# Reading a nanobody's interface with cysteine dioxygenase

The starting design is a 126-residue nanobody that rests against its target, cysteine dioxygenase, mainly through the CDR2 and CDR3 loops. The structures here are computed models, so read every effect on binding as a prediction rather than a measurement.

Target: MSFIAPNPAPPAKPLAAPLAAMLADIAAAARAPEAERPGRVAAAIAPYLAVPDLLAPGACPCNPERYVRHLLHADPAGGYAVVALAWRPGQMSPVHAHRTWCALGVYRGTLTEGHYAPGTSGTPRQTGSVLRPRGATCHGPADPALIHRLANLSGEEAVSIHVYGVPYERFGADVNLVYAD

Starting nanobody: QVQLVESGGGLVQPGGSLRLSCAASGSTSGTYPRGWYRQAPGKQRELVAHISVFDYALYADSVKGRFTISRDNAKNTVYLQMNSLKPEDTAVYYCNEALDDDIFRPLGDDDDYASWGQGTQVTVSS

Modelled complex:
Amino acid sequence: MSFIAPNPAPPAKPLAAPLAAMLADIAAAARAPEAERPGRVAAAIAPYLAVPDLLAPGACPCNPERYVRHLLHADPAGGYAVVALAWRPGQMSPVHAHRTWCALGVYRGTLTEGHYAPGTSGTPRQTGSVLRPRGATCHGPADPALIHRLANLSGEEAVSIHVYGVPYERFGADVNLVYAD
Amino acid sequence: QVQLVESGGGLVQPGGSLRLSCAASGSTSGTYPRGWYRQAPGKQRELVAHISVFDYALYADSVKGRFTISRDNAKNTVYLQMNSLKPEDTAVYYCNEALDDDIFRPLGDDDDYASWGQGTQVTVSS
């Protein structure tokens, strides 16, 4: 076994009630059949994106060098994990597809999502972009043809909530299929 | 400029317990992820336990079920409860404060933004 689920922590301070509620709704949605799961998980996130105290101020600090993940929860059975991504102005993901199903919602700020098609030379070609303001969601299956990049092109920090269908320990290798520049 | 001070190390018999503490001072904002790492002589530093801002804990396979990480934000202190200690747990234990939970990616220049303590020796007797 490459991973043993974490032992539950001893009783700790309760999560804020909206965060605990969102995590419970995500857990319920994640039990759906895989084809329906990304959409149901996105729908589970959506009502919480307008809740001002979902994540405490200062809880998701940025790293000045790159966008970063903050771990909110991982399924004890290893089926998914929930992260908040923090983006300073100018930070962006690589151009990538996903190796697993995924869902996300924008909690603070605005992200720009670039869309790409596979290129004939192996370099993806941008086909469009969409603004994703606070409250926006999106989701998708594991599909190498669904190529995108998230970027914070605004002047303010952004936070987005993401769910990926692998255990957290595999987020470094098993979430993104990254295309070379 | 966060300063981290570990305490609670020492000599203990196999099967014994210790509790390490790591107090942070000089922090001016936010709660950050915290971790415990260890380094035995001749070996590379390895993760022992990590706790996110949201109190989700991660453990190395070798310590799961025996060690528990926790934090007390009012005291800016993180703890490592170590039970059922084995001679293989002998090492210098370091705490850190990190900017994020991306602890499984290949290491880059992120050490410039993490703060580390000086270390505390744990020796599980021969």

Numbering runs sequentially along each chain, with no antibody scheme. The binder lies along the target strand from Val68 to Ala74. Its Phe54 and Tyr56 cover the Leu71–Ala74 end, Asp101 hydrogen-bonds to the strand's backbone, and Asp100, Asp102 and Asp110 form salt bridges with the target's Arg66 and Arg69. Each round edits the current lead, initially this design, and is compared with it.

## The target strand and its flanks

In round 1, Y56P with Y113Q makes a variant predicted to be a much weaker binder, and no reliable pose emerges. The binder's Tyr56 lies against target Leu71, His73 and Ala74 and hydrogen-bonds to the Ala74 backbone, while Tyr113 only grazes Asn63. Proline lacks that aromatic surface and constrains the loop, a plausible cause, though the two edits are not separated.

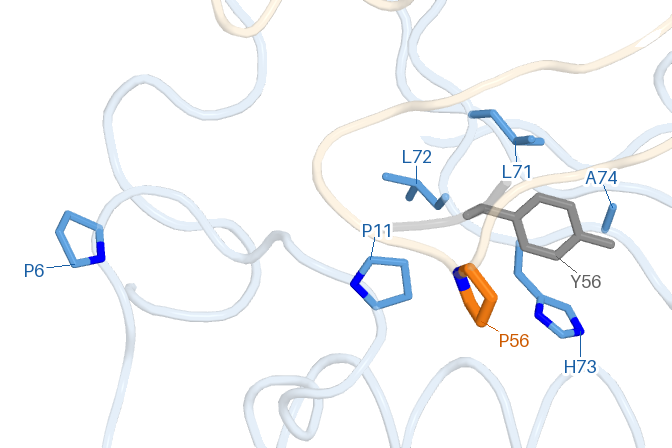
Y56P beside target Leu71, His73 and Ala74, with the old side chain gray, the new one orange and target residues blue. Only one of the repeated predictions is pictured each time, with dashes for its possible hydrogen bonds; the text goes by what most predictions agree on, which may be fewer bonds.

In round 2, predicted binding after L99P is about unchanged, so the lead stays. The binder's Leu99 rests on target Asn63, whereas proline just brushes Pro61, Asn63 and His70. Elsewhere, Phe104 reaches target Gly172 and Tyr56 loses its hydrogen bond. Leucine seems to contribute little here.

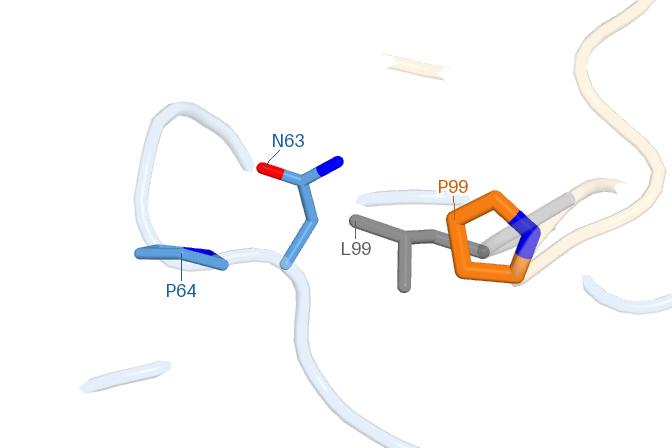
L99P near target Asn63 and Pro64.

With S52H and L99R in place for round 3, the binder appears to fall far below the current lead, and its placement is uncertain. Its small Ser52 touches target Leu71 and hydrogen-bonds to that backbone, so histidine may crowd the site. Arginine at 99 could also be unwelcome near a target loop that carries Arg66.

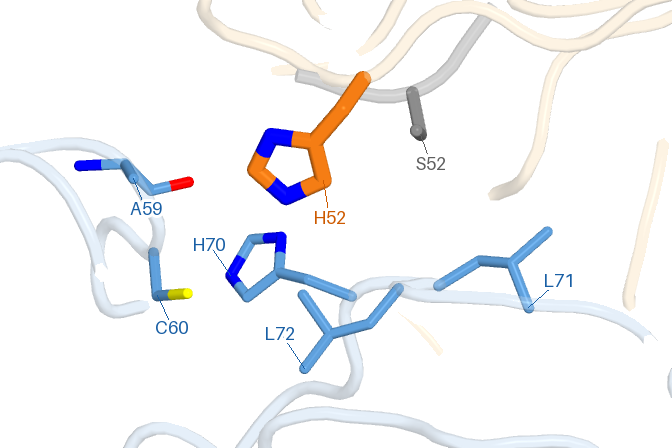
S52H near target His70, Leu71 and Leu72.

Given D100V in round 4, affinity is expected to drop sharply, and the model finds no convincing pose. The binder's Asp100 pairs with target Arg66 and leans on Val68. Valine could keep a nonpolar contact but cannot form the salt bridge, suggesting that charge matters here.

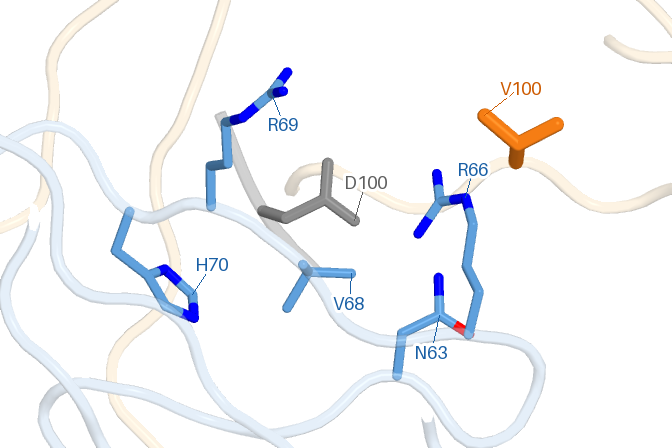
D100V overlaid on the earlier pose, near target Arg66 and Val68.

Round 5 evaluates L58K, and the predicted effect on binding is strongly unfavorable, with no dependable pose. The binder's Leu58 nestles against target Leu71 and Tyr168. Lysine probably pays a price for bringing charge into that hydrophobic patch.

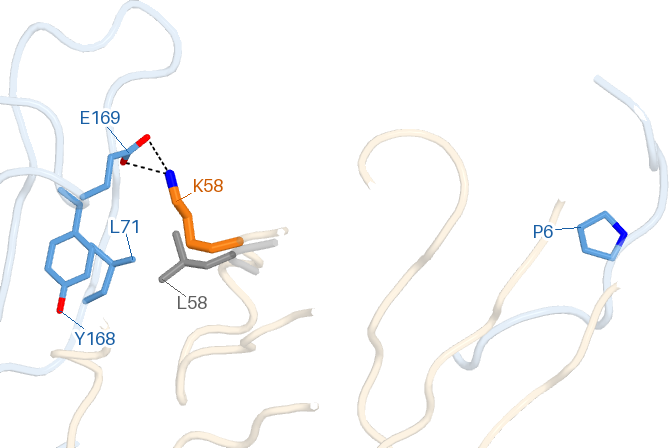
L58K near target Leu71 and Tyr168.

As for D101T in round 6, the binder is predicted to hold far more loosely, and its position is unresolved. Its Asp101 contacts target His70 and Leu71, hydrogen-bonds to the backbones of Arg69 and Leu71, and uses its own backbone to bond with Tyr168. Threonine, branched and uncharged, may be unable to preserve this geometry.

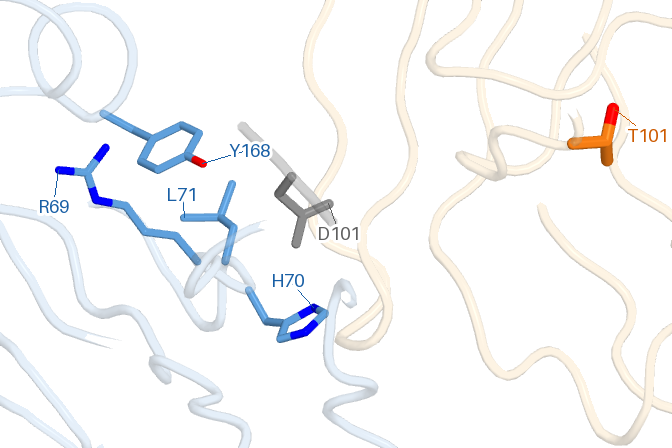
D101T overlaid on the earlier pose, among target Arg69, His70, Leu71 and Tyr168.

## The target's N-terminal segment and nearby loops

In round 7, Y56W with L99Y yields a predicted stronger binder, which becomes the current lead. The binder's Trp56 keeps tyrosine's partners, adds target Pro8 through Pro11 and Leu72, and hydrogen-bonds to the backbone of Leu72 instead of Ala74. Its larger ring thus spans the strand and the N-terminal segment, where prolines offer good surfaces for an aromatic group. Tyr99 adds target Pro64 to the existing Asn63 contact.

The pose also shifts. The binder's Ser52 and Leu58 leave target Leu71, while Thr31 gains a backbone hydrogen bond with Gly58, Pro33 meets His70 and Asp55 meets Pro11. Either edit, or both, could drive the gain.

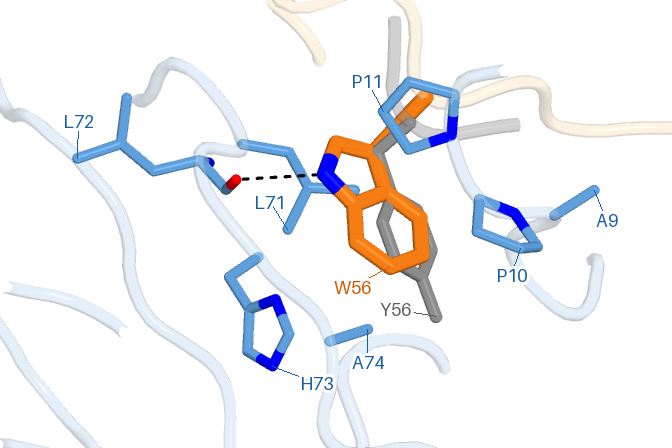
Y56W with target Ala9 to Pro11 and Leu71 to Ala74.

In round 8, predicted binding after D55V and F104M is greatly reduced, with no trustworthy pose. The binder's Asp55 touches target Pro11, and Phe104 lies against Ala5, Tyr168 and Glu169. Flexible methionine may replace that flat ring poorly, or valine may disturb CDR2.

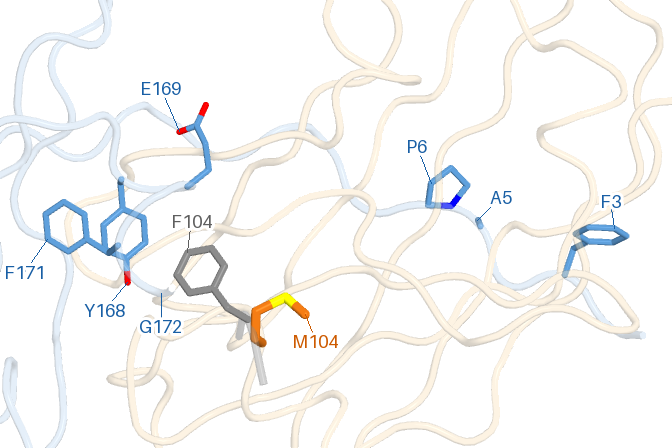
F104M near target Ala5, Tyr168 and Glu169.

With P106I in round 9, the modeled binder greatly underperforms the current lead. Neither residue keeps steady contact with the target, so direct contacts do not explain this. Proline may hold CDR3 in shape: without it, the binder's Phe104 leaves target Glu169, and Asp112 approaches the like-charged Glu65.

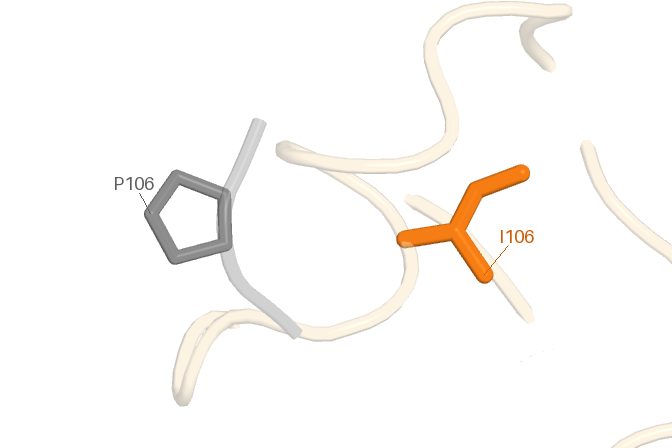
P106I with the old binder overlaid on the new pose and no target residue close enough to draw.

Given Y99M and R105H in round 10, affinity is expected to fall steeply. The binder's Met99 only skims target Pro61–Asn63 and His70, giving up tyrosine's fit against Asn63 and Pro64. His105 relieves a close like-charge pairing with target Arg66, and Tyr113 gains contacts with Pro64 and Glu65. These apparently fail to compensate, as Thr31, Pro33 and Trp56 also lose contacts.

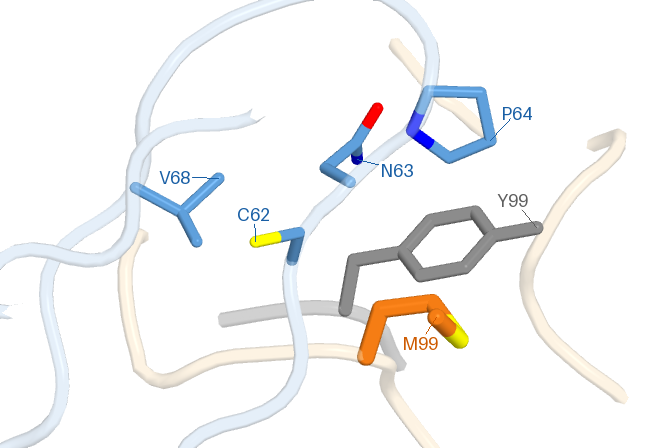
Y99M near target Asn63 and Pro64.

## CDR2 and the middle of CDR3

Round 11 evaluates F54L with I103V, and the predicted effect is favorable, so both carry forward. The binder's Phe54 touches target Leu19, Leu55, Ala59, Cys60 and Leu72, but leucine keeps only Leu72. Val103 loses isoleucine's contact with target Pro6, and Thr31 loses its backbone bond, although Val53 gains Pro61. The contacts do not readily explain this improvement; perhaps smaller side chains let the loops settle more comfortably.

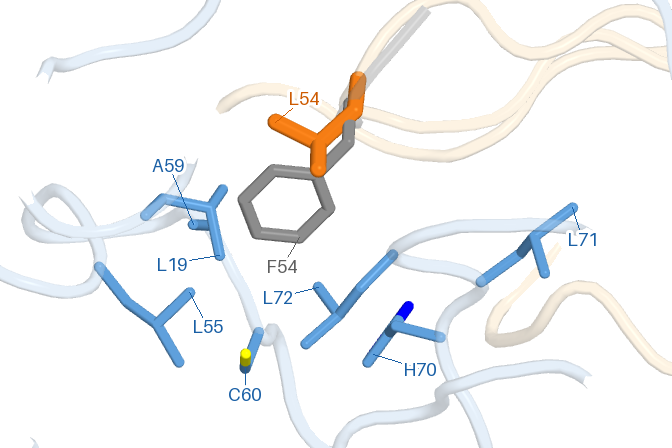
F54L near target Leu19, Leu55, Ala59, Cys60 and Leu72.

As for L58P with D101W in round 12, the predicted grip is far looser, and no credible pose results. Proline replaces the binder leucine that now touches target Pro8 and Tyr168, and may distort CDR2. Bulky tryptophan probably disrupts Asp101's hydrogen bonds, consistent with the threonine result.

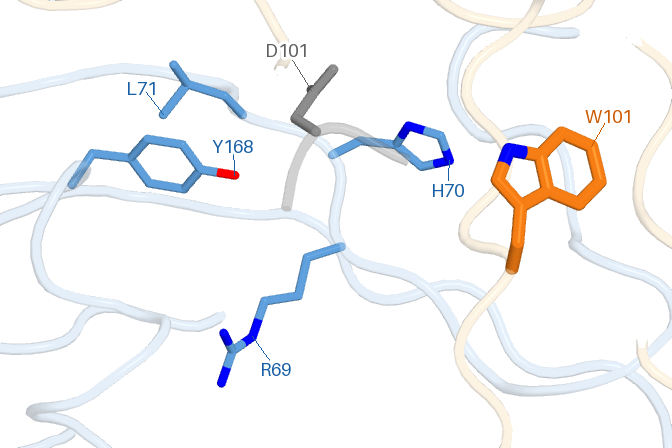
D101W overlaid on the earlier pose, among target Arg69, His70, Leu71 and Tyr168.

In round 13, L54D with F104L gives a predicted much weaker binder, in a different pose. The binder's Asp54 leaves target Leu72 and scarcely reaches Ala24, while Leu104 has no steady partner in place of Glu169. Charge beside a leucine, loss of the aromatic ring, or both may undo the original fit.

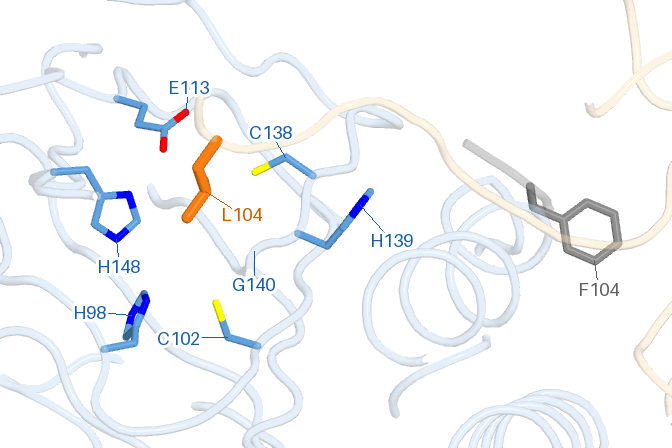
F104L with the old binder overlaid on the new pose, near target His98, His139 and His148.

In round 14, predicted binding after W56F and L58I is sharply reduced. The binder's Phe56 retains target Leu71, His73 and Ala74 but loses Pro8–Pro11 and Leu72, including the hydrogen bond. Ile58 keeps Tyr168 and trades Pro8 for Leu71. The binder's Asp55 also leaves target Pro11, and Ala57 loses its backbone bond with Ala9. Together, the edits seem to release the N-terminal segment.

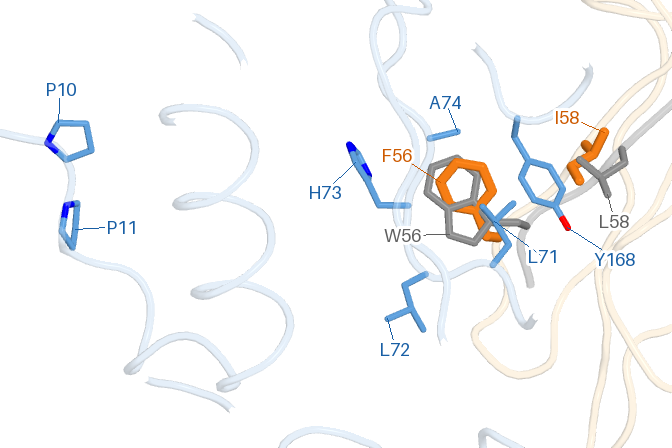
W56F and L58I near target Pro10, Pro11, Leu71 to Ala74 and Tyr168.

With Y59Q in round 15, the binder is predicted to outbind the current lead and replaces it. Its Tyr59 has no steady target contact, whereas Gln59 forms a backbone-to-backbone hydrogen bond with target Ala5. The side chain probably helps indirectly, by letting the two chains approach.

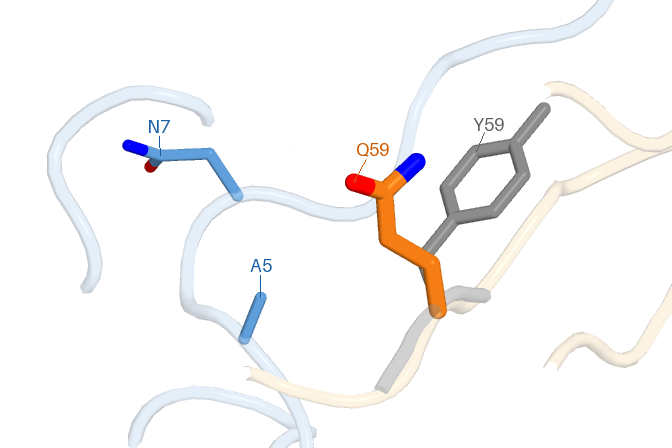
Y59Q near target Ala5 and Asn7.

## What this target wants

The best design combines F54L, Y56W, Y59Q, L99Y and I103V. It has a confidently modeled interface and is predicted to bind far better than the start.

Final nanobody: QVQLVESGGGLVQPGGSLRLSCAASGSTSGTYPRGWYRQAPGKQRELVAHISVLDWALQADSVKGRFTISRDNAKNTVYLQMNSLKPEDTAVYYCNEAYDDDVFRPLGDDDDYASWGQGTQVTVSS

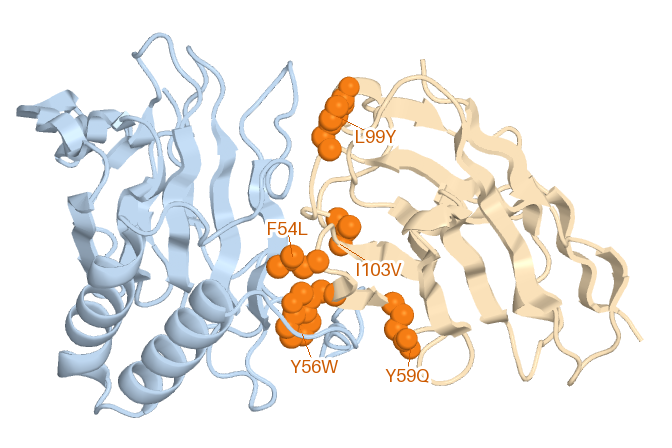
The final complex, with the target pale blue, the binder pale orange and changed side chains as orange spheres.

The predictions favor a binder that holds both the target's Val68–Ala74 strand and its N-terminal segment. Tryptophan at binder position 56 bridges them, Asp101 anchors the strand, and the backbones of Ala57, Gln59 and Asp61 bond to target Ala9, Ala5 and Phe3. The favored nonpolar contacts put leucines at 54 and 58 against target Leu72 and Tyr168, and aromatic rings at 99 and 104 against Pro64 and the Tyr168–Gly172 loop, though much of this evidence comes from paired edits.

The models also favor acidic residues near target Arg66. Keep the binder's Asp100, even though Asp111 and Asp112 supply the final salt bridges. Avoid charge at binder positions 54 and 58, proline at 56 or 58, and replacing Asp101 or Pro106, which seems to matter without steadily touching the target.